# Design review: a minibinder for a Fido domain-containing protein

The target was a Fido domain-containing protein from a Clostridiales bacterium.

Target sequence: MYRDIEEKRNRFLKDRPDDPAFASWEEESALWGWLFSTMRLLGTPLEKGQIVSIMRGEILEDVPLEHYGFLHRYRDVYRDIRSGLDMELNLSASLIDRYCDMLFEKPAAYRDRNPVVYEWSYNPPHFSEVPEQMELLLRRHARRRREADPVTAMAEMHLGMLEIYPYGEDTLALAGVALLFEIQSAGLPAGSLFVSEQEYHSQIASYLRTGHVEPFREMLMRSLINRLDVLLQACEAANEQRQE

Starting binder: MKEKEKGGGGSSEESAKKAKILIDALNAIEDIYDNNLANGGKSEEEIQKAVREAKEEAAREIKKIEEEAEE

This is the structural model for those sequences.
């Protein structure tokens, strides 16, 4: 239930210690956890320690060079999202194009081919439909943000992007960026998603087959609750030290 | 004793050691949740026990640092 998320977020904001070490941990935990989950859900998992090492500038023996660039560009996107939210921006086609340009170092362009997504047993819309379908999705998203709880709206947006598949294989990463944007726009903490690669893709395939958003929405609810539970336990640990 | 005098000179080093212990505990708490992805993972009771143990270990280590600084 979204009310449980609201209650936990409010408790976190109330209990958050005024402590530089905690603030530093919270910030790093959010970014490193998100990158850790992102790489796993993209099917290119890294250990959390490897991500931390790479982001601190170390060179690791068995990590492909392309992951280094991707992680650093994703951090740039992460920072840009926070700047955009400070300016009260809403998700838009131009903002998604900007994130695509940043993440992949190429001009954003909708696909001009009709792929088959074998993992989902899915044929996306004909490429000529993509511009109109994306416009309709974003219009629907703006409405759903007003009418539904934030988690329902962001789940619909995430699944809608994957359904249209506007950037081909790059769509999976960009749908993740849009999800990150909407989580933070809702005042919810970024961080690890606590979701397996298998469950994530299984729920996408199920949505594409049935049209039912609720199983994916429930998975996302559990993910956000777990992140909040981690933060609340962290607050308790930090505050117990201050009282002693 | 000279606890107050040593606190002044060693206070920033003591604070850094305690902050590291706290951060390590917070990371351990997060890892407990991250590592519980597999089907048939730990029960809520097992998770809470692991979290409590991490907090108690940090508390013991911090207390030890504080006692050493008072010598």
């Amino acid at each position: 239930m979204y009310r449980d998320i609201e209650e936990k977020r409010n408790r976190f904001l109330k209990d958050r210690p005024d402590d530089p070490a905690f603030a530093s941990w919270e910030e790093e935990s959010a970014l490193w956890g998100w990158l850790f989950s992102t790489m796993r859900l993209l099917g290119t998992p890294l250990e959390k320690g490897q991500i931390v090492s790479i982001m601190r500038g170390e060179i690791l023996e068995d990590v492909p060079l392309e992951h280094y660039g991707f992680l650093h560009r994703y951090r740039d996107v992460y920072r840009d999202i926070r700047s955009g939210l400070d300016m009260e921006l809403n998700l838009s086609a131009s903002l998604i194009d900007r994130y695509c340009d940043m993440l992949f170092e190429k001009p954003a362009a909708y696909r001009d081919r009709n792929p088959v997504v074998y993992e989902w047993s899915y044929n996306p819309p004909h490429f000529s439909e993509v511009p109109e379908q994306m416009e309709l999705l974003l219009r629907r998203h703006a409405r759903r943000r007003r009418e539904a709880d934030p988690v329902t709206a962001m789940a619909e947006m995430h699944l809608g992007m994957l359904e249209i598949y506007p950037y081909g294989e790059d769509t999976l990463a960009l749908a993740g960026v849009a999800l990150l944007f909407e989580i933070q726009s809702a005042g919810l903490p970024a961080g690890s998603l606590f979701v397996s690669e298998q469950e994530y893709h299984s729920q996408i395939a199920s949505y594409l087959r049935t049209g039912h958003v609720e199983p994916f929405r429930e998975m996302l609810m559990r993910s956000l609750i777990n992140r909040l539970d981690v933060l609340l336990q962290a607050c308790e640990a930090a505050n117990e030290q201050r009282q002693e | 004793m000279k606890e107050k005098e040593k606190g002044g000179g060693g206070s920033s080093e003591e604070s850094a050691k305690k902050a590291k212990i706290l951060i390590d505990a917070l990371n351990a708490i997060e890892d407990i949740y991250d590592n519980n992805l597999a089907n048939g993972g730990k029960s809520e009771e097992e998770i809470q026990k692991a979290v409590r143990e991490a907090k108690e270990e940090a508390a013991r280590e911090i207390k030890k640092i504080e006692e050493e600084a008072e010598e």

All structures and effects on binding described here were computed predictions, not measurements.

## 1. Ala19Ile/Ala59Glu/Ile62Glu

Binder Ala19 grazed target Ala21, while Ala59 brushed target Gln241 and Ile62 rested against it. The mutations rendered the binder less sticky in the prediction, so the starting design remained the current lead. Glu62 hydrogen-bonded to target Gln241, but Glu59 sat near target Glu240, suggesting charge repulsion.

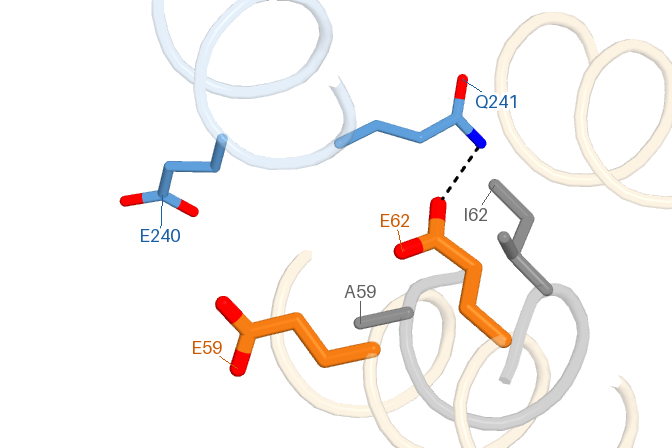
Ile62Glu and Ala59Glu beside target Glu240 and Gln241, with old side chains gray, new ones orange and target residues blue. These views use one predicted model apiece and draw its polar contacts as dashes; only those that persist from model to model count as bonds in the text.

## 2. Ile23Trp/Glu30Leu

Ile23 lay against target Ala21 and Trp25; Glu30 formed salt bridges with target Lys48 and Arg227 and a hydrogen bond with Ser29. The pair appeared severely detrimental to predicted binding and was dropped. No reliable complex emerged, though lost charge pairing and tryptophan's bulk were both plausible causes.

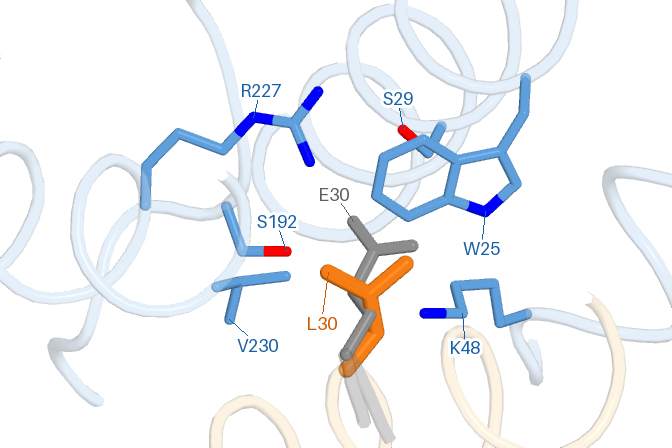
Glu30Leu among target Ser29, Lys48 and Arg227.

## 3. Ile29Trp/Asp34Met/Ala59Leu

Ile29 touched target Gln233, Asp34 engaged target Phe36, Lys48, Ser192 and Phe194, and Ala59 skimmed target Gln241. The model suggested that these mutations left affinity far lower than before, and they were discarded. The binder could not be placed with confidence, leaving no contacts to explain the loss.

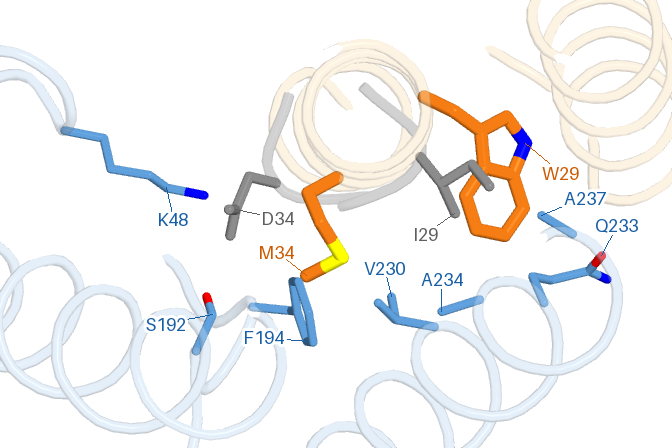
Asp34Met and Ile29Trp, overlaid on the current lead's pose, near target Lys48, Phe194 and Gln233.

## 4. Ala19Trp/Ile23Phe/Asp34Arg

Ala19 and Ile23 bordered target Ala21, and Asp34 paired with target Lys48. This candidate's predicted affinity decreased sharply, and it was rejected. Trp19 spread across target Asp19, Ala21 and Phe22, and Phe23 kept isoleucine's partners. Arg34, however, put a positive charge beside target Lys48, which probably outweighed the added packing.

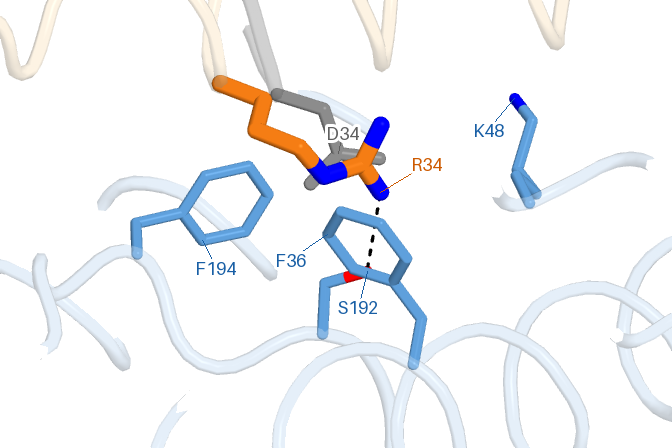
Asp34Arg with target Phe36, Lys48, Ser192 and Phe194.

## 5. Gln48Leu/Val51Ile/Lys55Leu

On the binder's second helix, all three residues met target Gln233, Gln48 and Lys55 through hydrogen bonds; Lys55 also paired with target Glu236. As modelled, the mutations made the binder much less sticky and were not kept. The replacements made only glancing contacts, apparently giving up polar bonds without gaining hydrophobic packing.

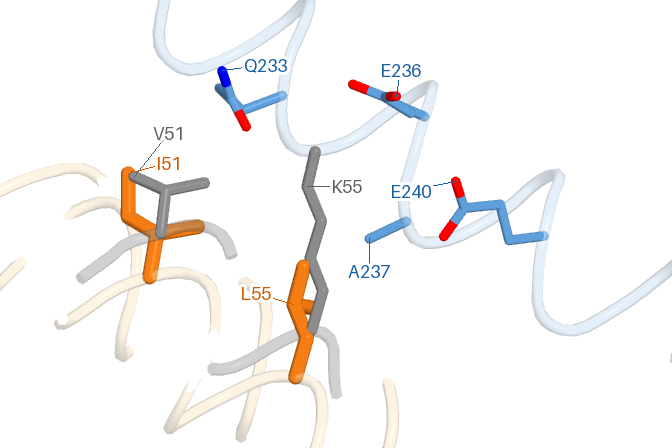
Lys55Leu and Val51Ile facing target Gln233, Glu236 and Ala237.

## 6. Leu22Glu/Leu26Ile/Glu30Asp

Leu22 touched target Ala238, Leu26 nestled among target Phe22, Trp25 and Ala234, and Glu30 bridged target Lys48 and Arg227. The combination appeared highly detrimental to computed binding and was set aside. No dependable pose resulted. The shorter aspartate may have fallen short of its partners, or the other mutations may have spoiled nonpolar packing.

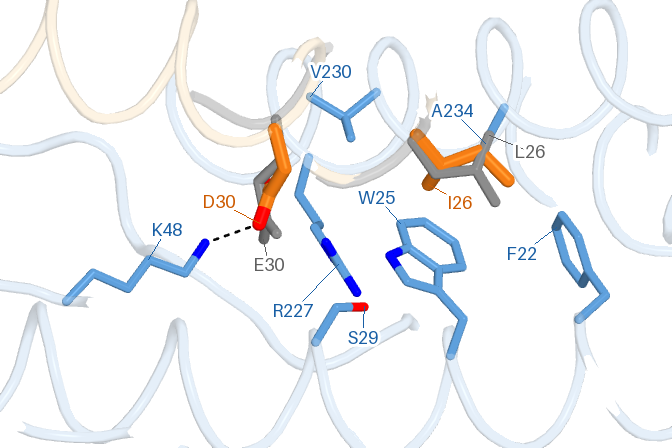
Glu30Asp and Leu26Ile near target Phe22, Trp25, Lys48 and Arg227.

## 7. Asp31Gly/Tyr33Val

Asp31 formed a salt bridge with target Lys48, and Tyr33 covered target Phe194, Asn226, Asp229 and Val230. The model put affinity far lower than before, so the current lead stood. Gly31 made no lasting contact, and Val33 reached only target Val230. Reduced coverage and glycine's tendency to loosen helices could both have contributed.

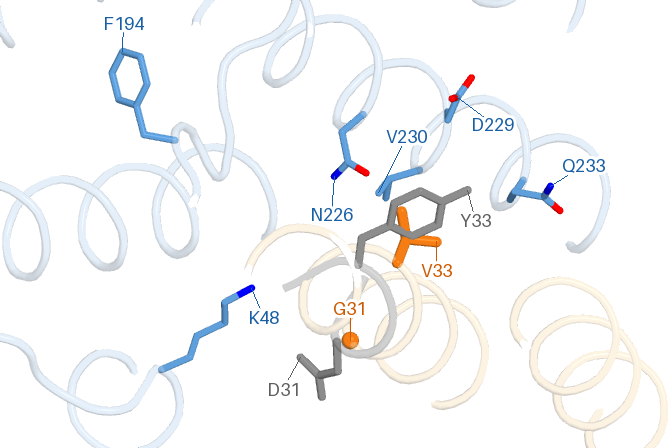
Tyr33Val and Asp31Gly with target Lys48, Phe194 and Val230.

## 8. Leu22Tyr/Val51Leu/Ala59Asn

Leu22, Val51 and Ala59 sat by target Ala238, Gln233 and Gln241, respectively. The candidate's computed affinity decreased steeply, and it was dropped. Tyr22 added contacts with target Ala21 and Gln241, and Asn59 hydrogen-bonded to the latter. Binder Gln48 lost its hydrogen bond to target Gln233, but the contacts did not explain so large a decline.

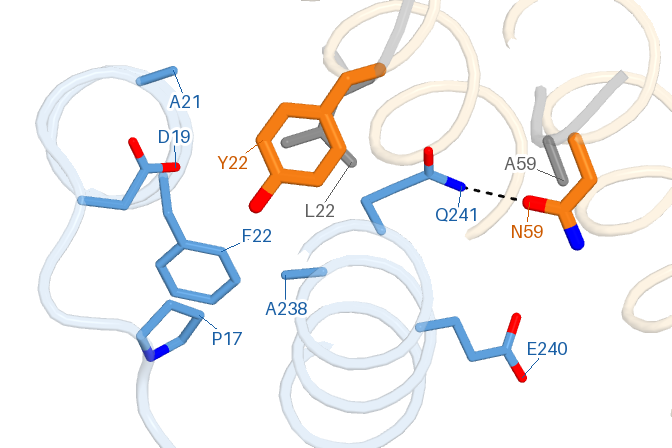
Leu22Tyr and Ala59Asn around target Ala21, Ala238 and Gln241.

## 9. Glu30Tyr/Asp34Val

Both binder acids paired with target Lys48, and Glu30 also with target Arg227. Replacing them rendered the binder less sticky in the model, and neither mutation was retained. Tyr30 lay against target Phe194 and hydrogen-bonded to the Ser192 backbone, while Val34 touched only target Phe36. These contacts seemingly could not replace the salt bridges.

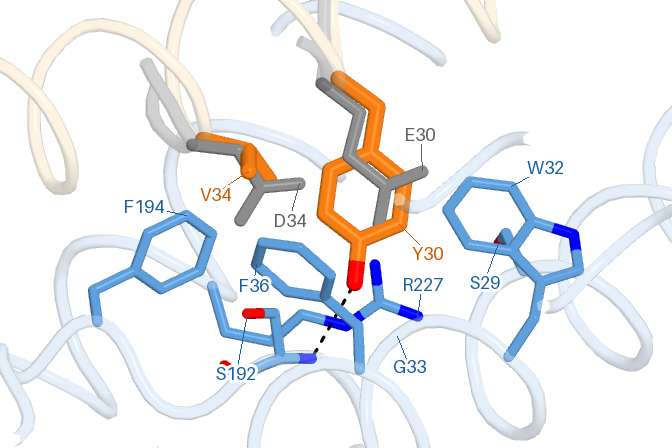
Glu30Tyr and Asp34Val beside target Phe36, Ser192, Phe194 and Arg227.

## 10. Leu22Asn/Lys55Glu/Ile62Thr

Leu22 and Ile62 rested on target Ala238 and Gln241, respectively, and Lys55 bonded to target Gln233 and Glu236. The set appeared very damaging to predicted binding and was rejected. Its placement was uncertain, but an acid facing target Glu236 and the loss of two hydrophobic side chains were likely liabilities.

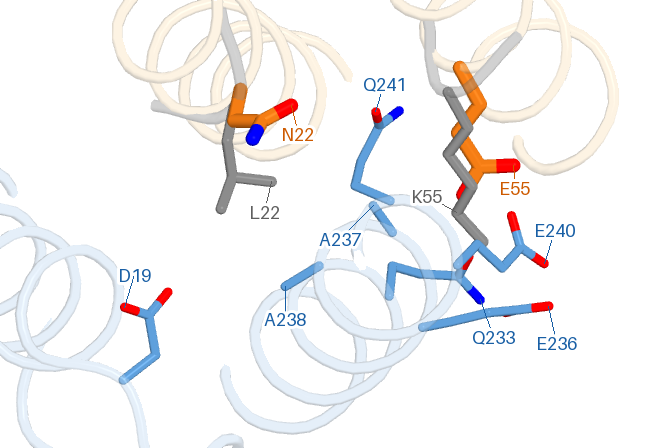
Lys55Glu and Leu22Asn near target Gln233, Glu236 and Ala238.

## 11. Asn27Ser/Tyr33Phe

Asn27 hydrogen-bonded to target Trp25, and Tyr33 lay over the patch around target Asn226. The model suggested that the pair left affinity lower than before, so it went no further. Ser27 preserved the hydrogen bond, whereas Phe33 no longer reached target Asn226 and binder Leu37 left target Arg40. These modest changes offered no firm explanation.

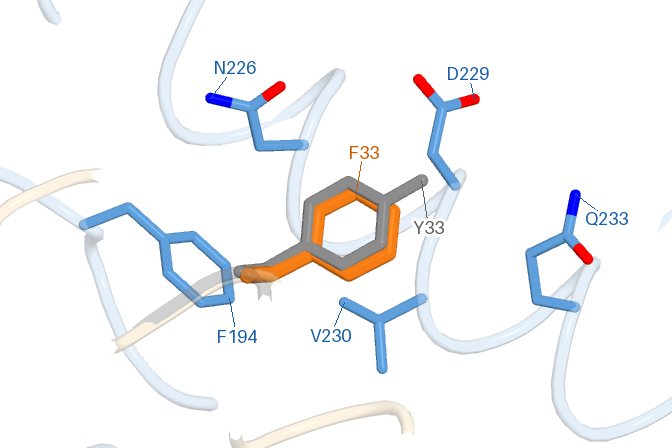
Tyr33Phe with target Phe194, Asn226, Asp229 and Val230.

## 12. Leu26Phe/Lys55Asn

Leu26 contacted target Phe22, Trp25 and Ala234; Lys55 engaged target Gln233, Glu236 and Ala237. The candidate's predicted affinity decreased, leaving the current lead unchanged. Phe26 additionally reached target Ala238, but Asn55 made neither of lysine's polar bonds, and binder Glu30 lost its hydrogen bond to target Ser29. Those losses may have outweighed the ring's extra packing.

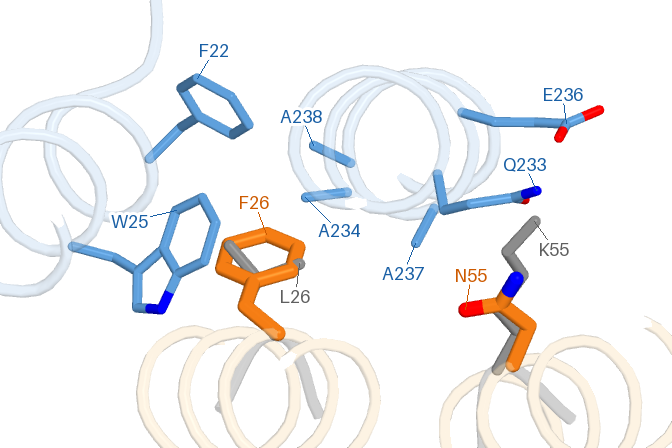
Leu26Phe and Lys55Asn among target Phe22, Trp25, Gln233 and Glu236.

## 13. Leu22Ile/Asp34Asn

Leu22 leaned on target Ala238, and Asp34 formed a salt bridge with target Lys48. The mutations made the modelled binder less sticky and were discarded. Ile22 shifted to target Gln241, while Asn34 kept aspartate's contacts except the salt bridge. Either the missing charge or the altered packing could have been responsible.

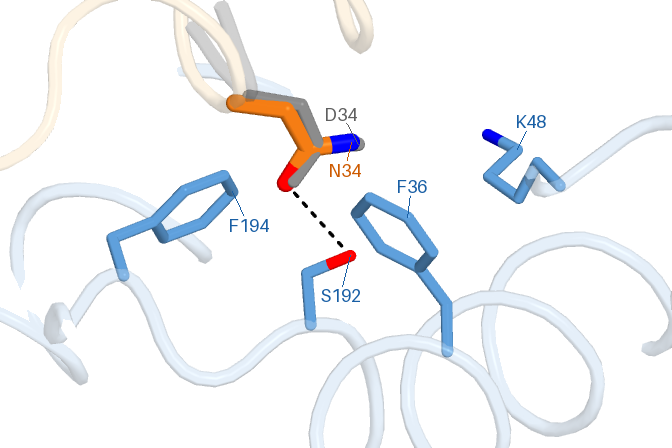
Asp34Asn beside target Phe36, Lys48, Ser192 and Phe194.

## 14. Leu26Phe/Gln48Met

Leu26 sat among target Phe22, Trp25 and Ala234, and binder Gln48 hydrogen-bonded to target Gln233. The pair appeared beneficial to predicted binding, and this candidate became the current lead.

Phe26 kept leucine's partners and added target Ala238, while Met48 only brushed target Gln233. Binder Leu22 and Ile29 gained contacts with target Gln241 and Val230, respectively. Fuller packing against the aromatic patch was a plausible cause, which would implicate Lys55Asn in candidate 12, although Leu26Phe was never tested alone.

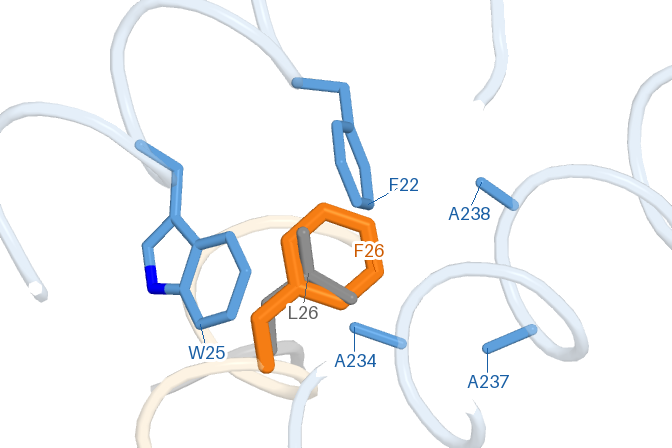
Leu26Phe with target Phe22, Trp25, Ala234 and Ala238.

## 15. Phe26Val/Asp31Asn

Phe26 spanned target Phe22, Trp25, Ala234 and Ala238, and Asp31 paired with target Lys48. The model placed affinity far below that of candidate 14, which remained the current lead. Val26 lost target Phe22 and Ala238, and Asn31 scarcely reached target Lys48. Valine was probably too small for the patch, though the lost charge may also have mattered.

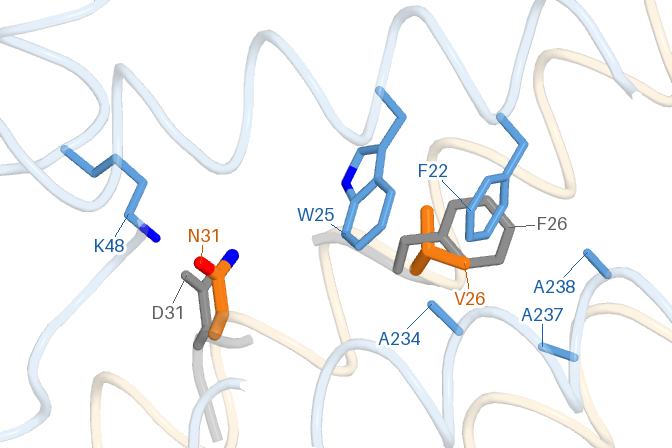
Phe26Val and Asp31Asn near target Phe22, Trp25 and Lys48.

## 16. Tyr33Ile/Leu37Phe/Ala38Glu

Tyr33 covered target Phe194, Asn226, Asp229 and Val230, Leu37 touched target Phe194 and Val195, and Ala38 had no consistent partner. The candidate's predicted affinity increased, and all three mutations were kept.

Ile33 settled on target Val230 and Gln233, and Phe37 on target Phe194, Arg222 and Asn226. Glu38 formed a salt bridge with target Arg40 and touched Phe194, while binder Asp31 lost its bridge to target Lys48. The new ring may have taken over part of tyrosine's role as the acid added an anchor, but the contributions could not be separated.

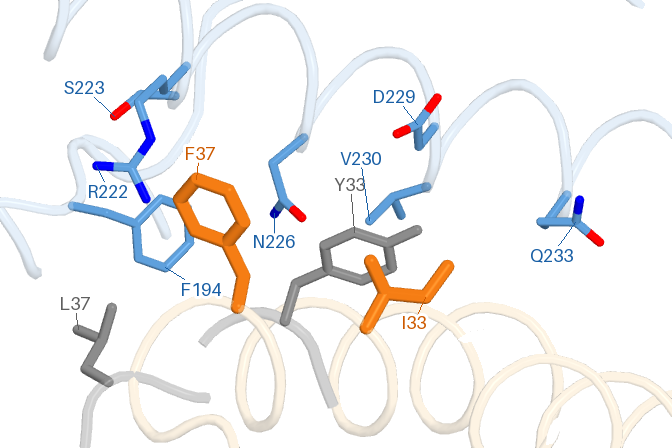
Tyr33Ile and Leu37Phe among target Phe194, Arg222, Asn226 and Val230.

## The final design and what the target favored

Candidate 16 was the best overall, carrying Leu26Phe/Tyr33Ile/Leu37Phe/Ala38Glu/Gln48Met. Its predicted binding was far better than the starting design's, and its interface was modelled with confidence.

Final sequence: MKEKEKGGGGSSEESAKKAKILIDAFNAIEDIIDNNFENGGKSEEEIMKAVREAKEEAAREIKKIEEEAEE

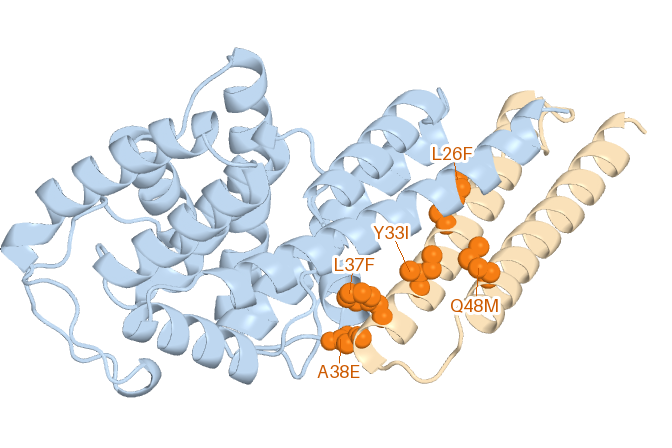
The final complex, with the target pale blue, the binder pale orange and side chains that differ from the start as orange spheres.

The binder's first helix carried most of the interface. The predictions favored a large hydrophobic residue at position 26, phenylalanine in the best design, against target Phe22 and Trp25. They also favored Glu30 between target Lys48 and Arg227, and the combination of Ile33, Phe37 and Glu38 across target Val230, Phe194 and Arg40. Every candidate replacing binder Leu22 or Asp34 fared worse, although Asp34 ended up bonded to target Asn226 rather than Lys48. On the second helix, the favored designs kept a long, positive Lys55 facing target Gln233 and Glu236, while position 48 could do without its hydrogen bond.

The predictions argued against placing like charges beside target Lys48, Glu236 or Glu240, exchanging the charged residues at binder positions 30, 34 and 55 for hydrophobic ones, and shrinking positions 26 or 33 without replacing the lost packing. Because every candidate combined mutations, these preferences for individual positions remained inferences.